# A nanobody against a barrier-to-autointegration factor-like protein

A tyrosine on a helix of the target, a barrier-to-autointegration factor-like protein from Bilateria, is the landmark of this site. The helix continues as a largely nonpolar surface, and a nearby loop offers exposed backbone and an aspartate. All structures and binding outcomes here are computed by a structure prediction model, and none is measured in an experiment.

Target sequence: MSSTSQKHRNFVSEPMGDKPVTALSGIGEVLGERLERQGFDKAYVVLGQFLLLRKDEELFTEWLKDTTHANVHQADSCTQCLRDWCNAFL

Starting nanobody: EVQLVESGGGLVQPGRSLTLSCAASGFLSDTDFLGWYRQAPGKQRELVAAIVRDSTLYADSVKGRFTISRDNAKNSIYLQMNSLRPEDTALYYCARINIHSSDGRAVWGQGTQVTVSS

Co-folded model of the target and the binder:
């Protein structure tokens, strides 16, 4: 069972709008910069990738680890954040 | 009340091209997350292309073959489908997700059938 951070709760409590990728739980400045270099500068672009992977959490987690060199905790946090946002708003 | 209506589907031979259109009856913000989904028989609905502002995204299975575009003057989005394959056979839907409000539920069209077969 994973715990939720304040960052997670803040993100999933409202529409994501134009929030930067660093608003996602698990994504700090270093991982955010790596995502930006790949063209993912806004949370909504990362949402698009999650949806392209058909909300498959295992596939998305692996993609994020491969793309950013995130550790398992960072990648799981981001995946859960997007899953919960989608459950609340989609 | 936003409504989306897809058109342009049909029966085509492999290797041919087809353009899908999605017309909206209500306001589409330039910040709406707009996408084309498809659902093949017995499969889950999958996103194939999305556009929001200047960002476009494509499923790996359609990269280089499909292009999503937006025409604000016509309040429409399009999917240009080139080099069609039998695997592209599906009911195609356009969708809008409002990512800026608490009422961000997706709006879906009724779908347009694309069949790629000899």
């Amino acid at each position: 069972m994973s715990s939720t951070s304040q960052k997670h709760r803040n993100f999933v409590s409202e529409p994501m709008g134009d929030k930067p990728v660093t608003a996602l739980s698990g994504i700090g400045e270093v991982l955010g910069e790596r995502l930006e270099r790949q063209g993912f500068d806004k949370a909504y672009v990362v949402l698009g990738q999650f949806l392209l992977l058909r909300k498959d959490e295992e596939l998305f987690t692996e993609w994020l680890k491969d793309t950013t060199h995130a550790n398992v905790h960072q990648a799981d946090s981001c995946t859960q954040c997007l899953r919960d946002w989608c459950n609340a708003f989609l | 009340e936003v409504q989306l209506v897809e058109s342009g589907g049909g029966l085509v031979q492999p290797g041919r091209s087809l353009t899908l259109s999605c017309a909206a009856s209500g306001f589409l913000s330039d910040t709406d997350f707009l996408g084309w989904y498809r659902q093949a028989p017995g499969k889950q609905r999958e996103l194939v292309a999305a556009i929001v502002r200047d960002s476009t995204l494509y499923a790996d299975s359609v990269k280089g073959r499909f292009t999503i575009s937006r025409d604000n003057a016509k309040n429409s989005i399009y999917l240009q489908m080139n080099s069609l394959r039998p695997e592209d056979t599906a009911l195609y839907y356009c969708a809008r997700i409002n990512i800026h409000s608490s009422d961000g539920r997706a709006v879906w069209g009724q779908g347009t059938q694309v069949t790629v077969s000899s």

Numbering is sequential along each chain, not by an antibody scheme. At the start, binder Val52 in CDR2 and Ile99 in CDR3 rest against that tyrosine, Tyr44. Binder Phe33, Leu47 and Leu57 cover the helix around target Val45, Gly48, Leu51 and Leu52. Binder Arg53 pairs with target Asp18, and binder Ile97 meets target Leu90. Each variant is made from the best design so far, called the reference.

## 1. His100Phe + Ser102Arg

Computed binding goes up with His100Phe + Ser102Arg, which becomes the reference. In CDR3, Phe100 keeps the histidine's contact with target Gly17 and extends to Asp18. Where Ser102 only grazes target Pro15 and Phe89, the longer arginine lies against both and hydrogen-bonds to the Ser13 backbone. Either edit could supply the gain.

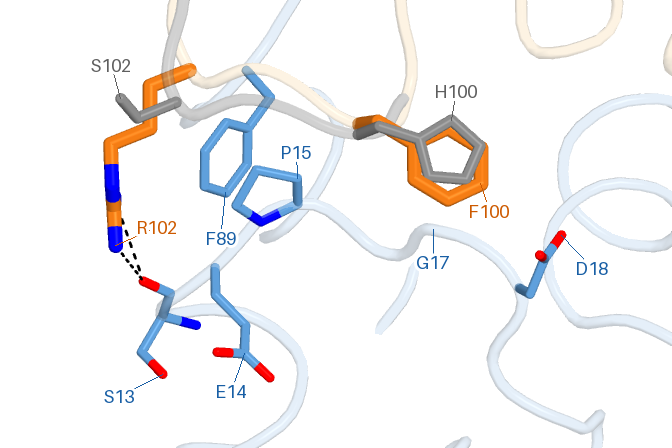
His100Phe + Ser102Arg, with old side chains in gray, new ones in orange, and target residues including Ser13, Pro15, Gly17, Asp18 and Phe89 in blue. Here and below, any dashes link polar atoms that lie close in one sampled model; the text follows the consensus of the predictions, so the two can differ.

## 2. Thr31Arg

Thr31Arg ranks worse than the reference. This CDR1 threonine has no stable contact, and the arginine only brushes target Asp18, forming no salt bridge despite the opposite charges. Elsewhere, binder Arg102 loses its packing against target Phe89, which may contribute to the decline.

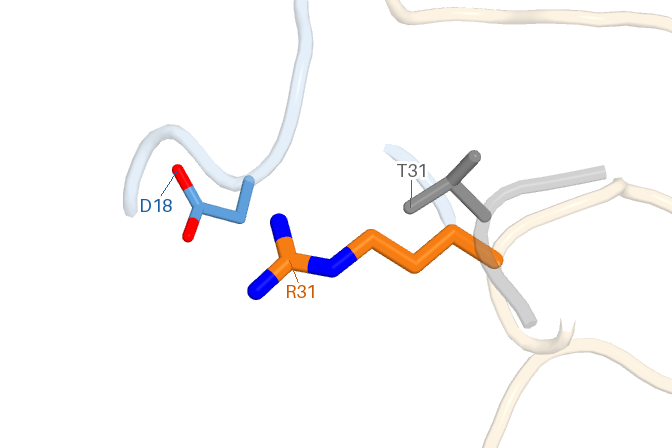
Thr31Arg beside target Asp18.

## 3. Arg102Asn

The Arg102Asn variant is expected to be a weaker binder. Asparagine still meets target Pro15 but gives up Phe89 and the hydrogen bond to Ser13. Arginine's reach therefore seems useful at this CDR3 position.

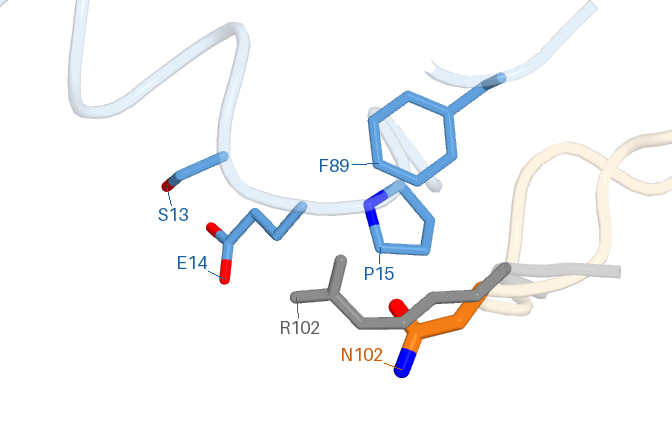
Arg102Asn with target Ser13, Glu14, Pro15 and Phe89.

## 4. Val52Ile

Val52Ile is predicted to be advantageous and is carried forward. Both CDR2 side chains sit against target Tyr44. The extra carbon may fit the ring a little more closely, but the unchanged contact does not itself explain the gain.

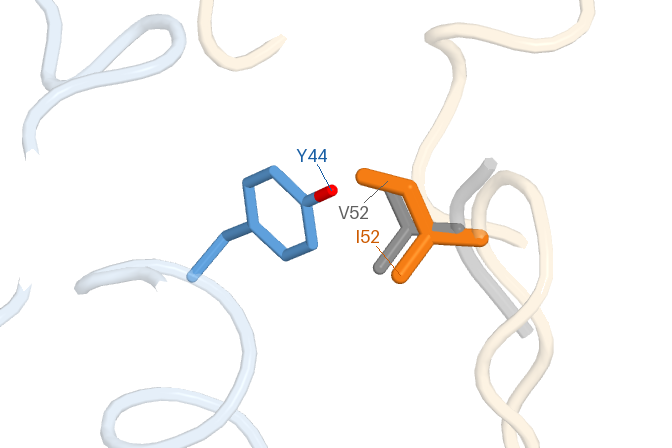
Val52Ile next to target Tyr44.

## 5. Tyr58Phe + Phe100Ala

With Tyr58Phe + Phe100Ala, computed binding drops sharply. Position 58 in CDR2 loses a faint contact with target Leu52. Alanine at 100 leaves target Gly17 and Asp18, and binder Arg102 loses its bond to Ser13. Removing the ring plausibly loosens CDR3, although the two edits are not separated.

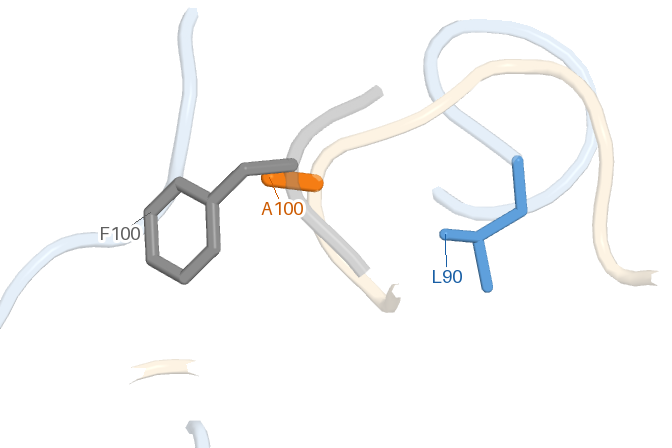
Phe100Ala and target Leu90, with the old binder laid onto the new pose.

## 6. Ile99Tyr + Ser101Val

Ile99Tyr + Ser101Val is far inferior by the score. Tyr99 retains isoleucine's backbone hydrogen bonds to target Met16 and Gly17 and its contact with Tyr44, while adding target Leu47 and Trp85. Val101 skims target Pro15, as the serine does, and also Phe89. These added contacts do not explain the loss; the tyrosine may be too bulky, or the valine may alter the shape of CDR3.

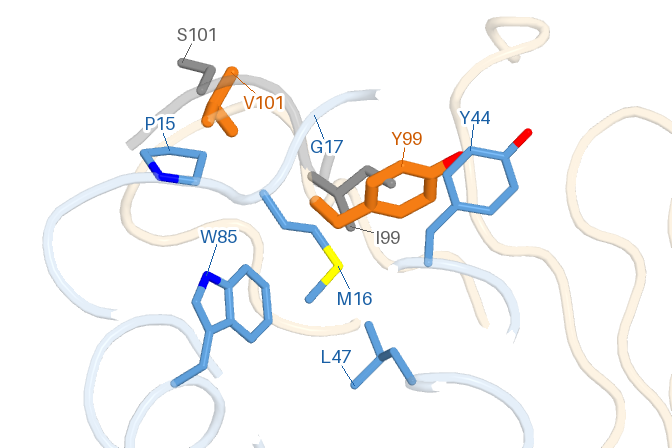
Ile99Tyr + Ser101Val among target Pro15, Met16, Gly17, Tyr44, Leu47 and Trp85.

## 7. Ile97Thr + Arg102Phe

Ile97Thr + Arg102Phe is predicted to be severely damaging. The variant cannot be placed reliably on the target, so its contacts are unknown. In the reference, Ile97 makes a nonpolar contact with target Leu90, for which threonine is smaller and more polar. A phenylalanine side chain also cannot donate arginine's hydrogen bond to target Ser13. Either CDR3 change could be responsible.

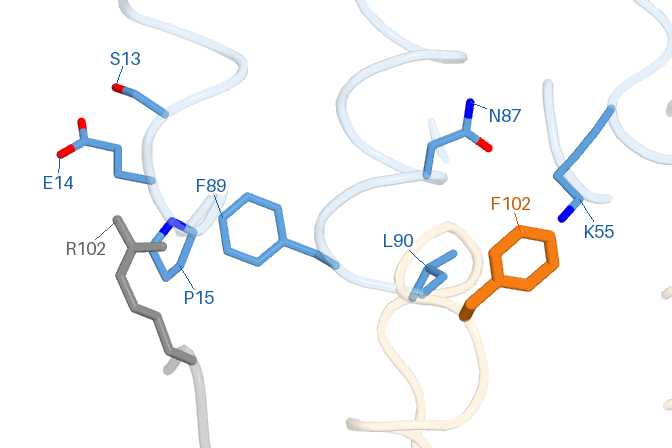
Arg102Phe laid onto the earlier design's pose, with target residues including Ser13, Pro15, Phe89 and Leu90.

## 8. Phe33Ser + Leu57Phe

The Phe33Ser + Leu57Phe variant ranks far worse. In the reference, Phe33 of CDR1 covers target Gly48 and Leu51, while Leu57 of CDR2 covers Val45 and Gly48. Now the nanobody shifts: Ser33 meets target Leu52, Phe57 lightly touches target Leu53 and Leu59, and binder Arg102 loses its bond to Ser13. Glycine leaves room on a helix surface, and the original pair probably fills it in a way the new pair cannot.

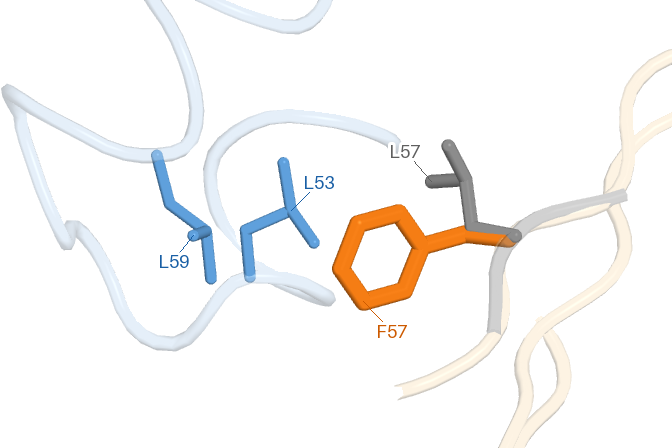
Leu57Phe with target Leu53 and Leu59, the old binder laid onto the new pose.

## 9. Ile52Val + Leu57Gly

A much weaker binder is expected from Ile52Val + Leu57Gly. Val52 still contacts target Tyr44, but Gly57 abandons Val45 and Gly48 and only grazes target Leu52. Reverting position 52 undoes an earlier gain, yet the size of this fall suggests that losing the leucine side chain matters too.

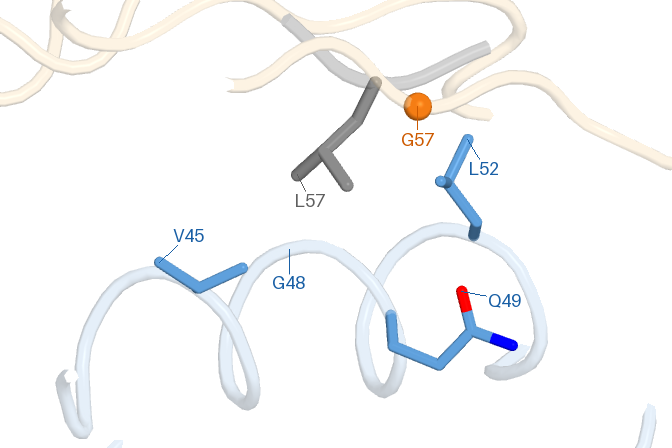
Leu57Gly with target Val45, Gly48, Gln49 and Leu52.

## 10. Phe100Trp

Phe100Trp sends computed binding down. Tryptophan lies on target Gly17 and Asp18 just as phenylalanine does, and binder Ile99 even gains packing against Gly17. The contacts give no clear cause, though the larger ring finds no additional partner.

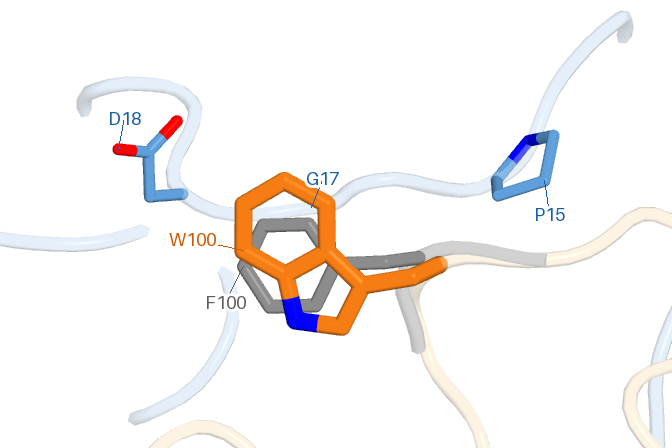
Phe100Trp beside target Pro15, Gly17 and Asp18.

## 11. Arg53Ser

By the score, Arg53Ser is greatly inferior. The CDR2 salt bridge to target Asp18 disappears, leaving a serine in marginal contact with Tyr44. Binder Ile99 gains packing against target Gly17 without making up the difference. Since this edit stands alone, it suggests that the long, positive side chain is important here.

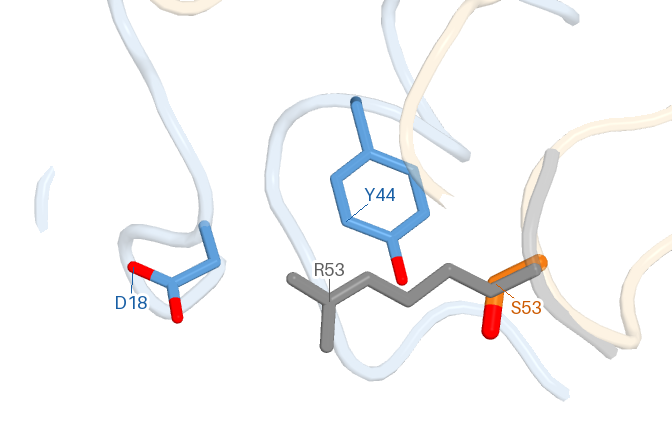
Arg53Ser with target Asp18 and Tyr44.

## 12. Phe33Asn + Ile97Val

Computed binding falls steeply for Phe33Asn + Ile97Val. No dependable pose emerges, so only the old contacts are informative. A small polar amide replaces the ring over target Gly48 and Leu51, and the side chain facing target Leu90 is shortened. Lost nonpolar packing is a likely cause, but it cannot be assigned to one edit.

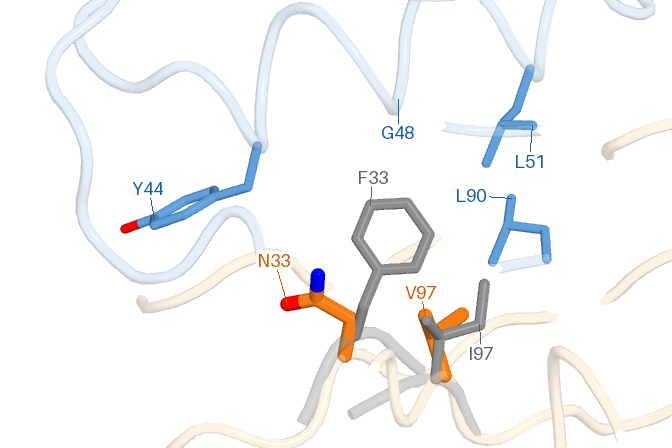
Phe33Asn + Ile97Val laid onto the earlier design's pose, with target Tyr44, Gly48, Leu51 and Leu90.

## 13. Ile99Met + Phe100Asn

Ile99Met + Phe100Asn ranks far below the reference. Met99 keeps target Tyr44 and adds packing against target Met16, Leu47 and Trp85; the backbone bond to Gly17 survives, but that to Met16 does not. Asn100 only skims target Pro15, Gly17 and Asp18. As in variant 5, a large loss accompanies removal of the ring at 100, again alongside another edit.

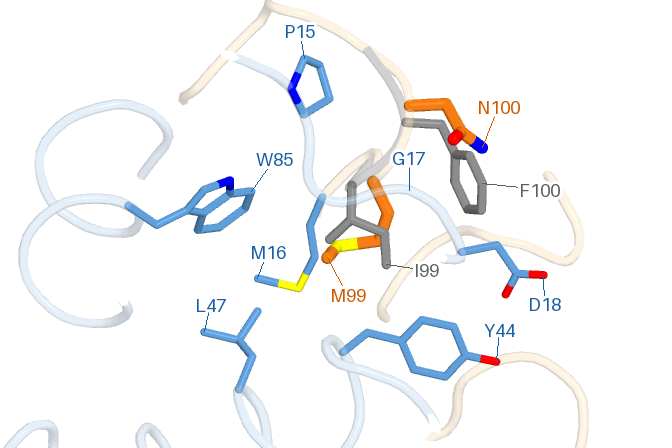
Ile99Met + Phe100Asn with target Pro15 through Asp18, Tyr44, Leu47 and Trp85.

## 14. Ser55His

Ser55His is expected to give a stronger binder and joins the reference. The CDR2 serine scarcely reaches target Val45, whereas histidine rests against Tyr44 and Val45 and hydrogen-bonds to Asp41. A ring with polar nitrogens appears well suited to this boundary between nonpolar surface and an acidic residue.

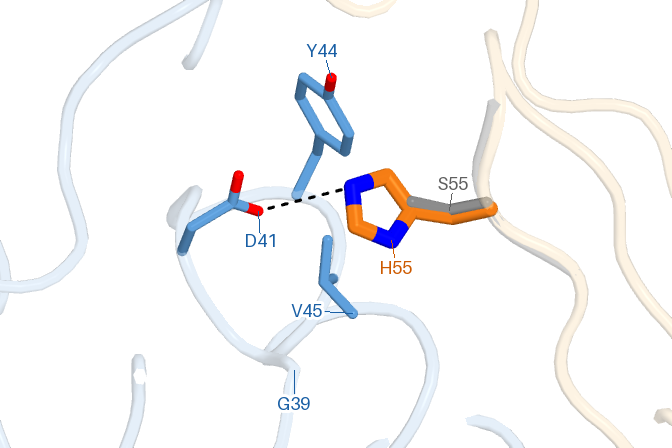
Ser55His with target Gly39, Asp41, Tyr44 and Val45.

## 15. Ile99Leu + Ala106Arg

Ile99Leu + Ala106Arg is superior by the score, and both CDR3 edits are kept. Leu99 holds on to target Tyr44 and the Gly17 backbone bond, exchanges the Met16 bond for packing, and reaches Trp85. Ala106 has no stable contact, while Arg106 comes near target Lys55, a pairing of like charges that would normally repel. Leucine is thus the more plausible source of the gain, though neither edit is tested alone.

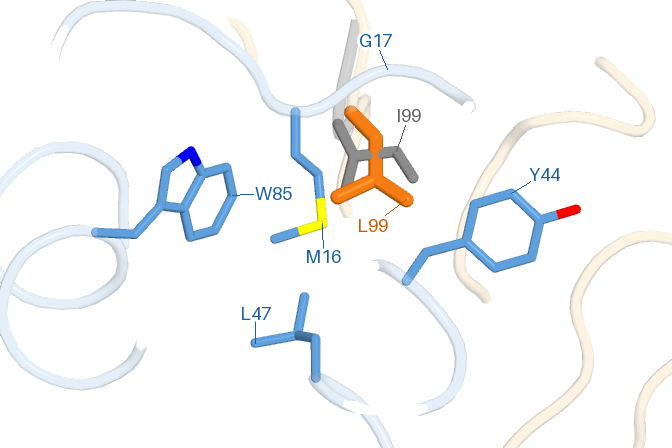
Ile99Leu among target Met16, Gly17, Tyr44, Leu47 and Trp85.

## 16. Ala59Ile + Arg105Phe

The pair Ala59Ile + Arg105Phe is predicted to be damaging. Both edits turn glancing contacts into nonpolar packing, Ile59 of CDR2 against target Leu52 and Phe105 of CDR3 against target Phe89. That looks favorable, so the contacts leave the decline unexplained.

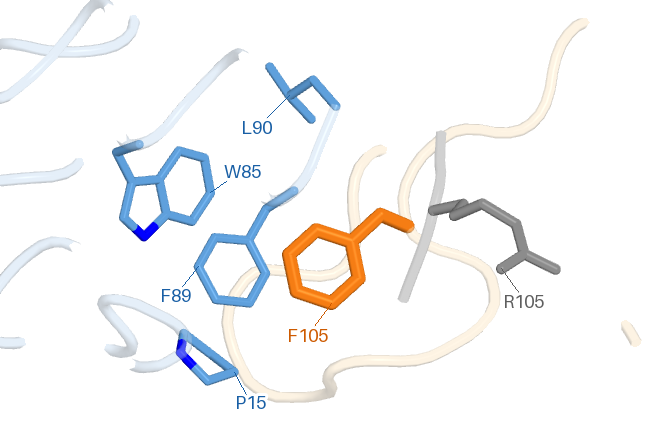
Arg105Phe with target Pro15, Trp85, Phe89 and Leu90.

## 17. Ile52Val + Phe100His

Ile52Val + Phe100His is predicted to be tolerated, ranking about level with the reference, which stays in place. Val52 maintains contact with target Tyr44. His100 keeps Gly17 but not Asp18, and binder Leu99 loses target Trp85. In this background the two starting residues together serve about as well as their replacements, so the earlier benefit of Ile52 may depend on context.

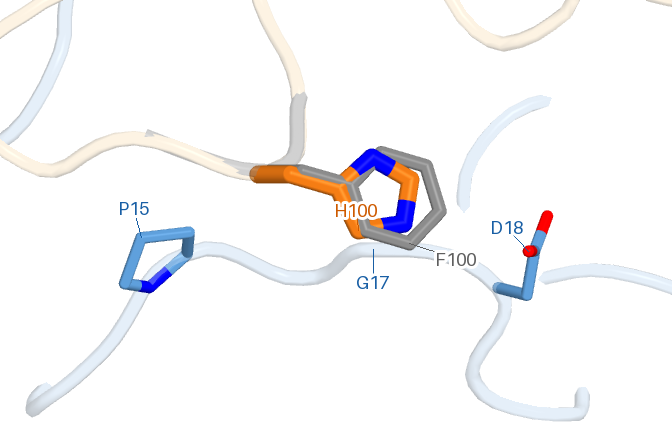
Phe100His beside target Pro15, Gly17 and Asp18.

## 18. Leu57Lys

Leu57Lys ranks much worse. The prediction settles on no trustworthy pose for this variant. Leucine covers target Val45 and Gly48, and a charged lysine there would probably have to shed water without finding a compensating partner.

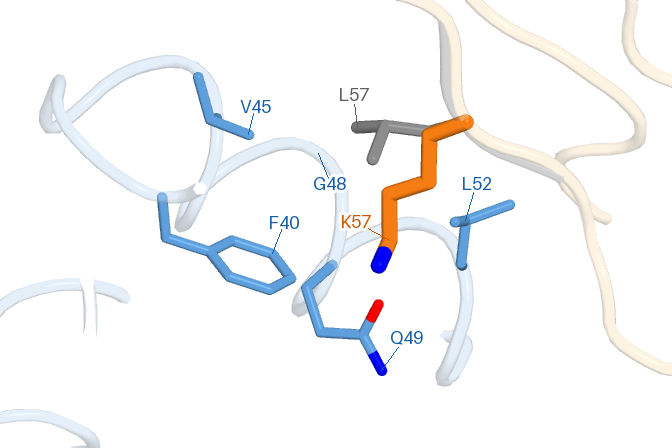
Leu57Lys laid onto the earlier design's pose, with target Phe40, Val45, Gly48, Gln49 and Leu52.

## The final design

The best design is variant 15, carrying Val52Ile + Ser55His + Ile99Leu + His100Phe + Ser102Arg + Ala106Arg. It ranks far better than the start, and its interface is predicted with confidence.

Final nanobody: EVQLVESGGGLVQPGRSLTLSCAASGFLSDTDFLGWYRQAPGKQRELVAAIIRDHTLYADSVKGRFTISRDNAKNSIYLQMNSLRPEDTALYYCARINLFSRDGRRVWGQGTQVTVSS

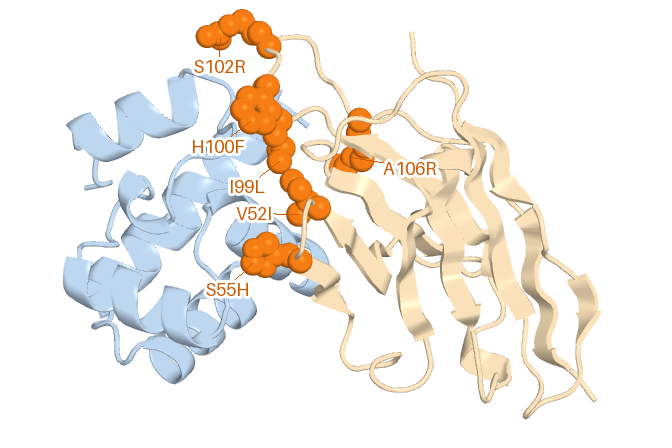
The whole final complex, with the target in pale blue, the binder in pale orange and side chains that differ from the start as orange spheres.

## What this target wants

Along the target helix, the predictions favor nonpolar cover: binder Leu57 over Val45 and Gly48, and binder Phe33 over Gly48 and Leu51. Binder Ile97 does similar work at target Leu90. Every variant that alters one of these three ranks far worse, although only position 57 is edited alone. The binder's framework Leu47 also covers the helix but is untested.

Around target Tyr44, they favor a branched aliphatic residue at binder position 52, histidine at 55 to reach target Asp41, and leucine or isoleucine at 99, with its backbone bonded to target Gly17. Toward the target's Ser13 to Asp18 stretch, they favor a modest ring at 100, phenylalanine or histidine, and arginines at 53 and 102. Arg53 is worth keeping given the cost of replacing it, although its salt bridge is not among the final design's contacts.

The predictions argue against lysine at 57, tryptophan at 100, arginine at 31 and short polar side chains at 53 or 102. Paired edits also cast doubt on small residues at 33 or 100, and on tyrosine or methionine at 99. Added contact is not enough on its own, since several variants touch more of the target and still rank worse.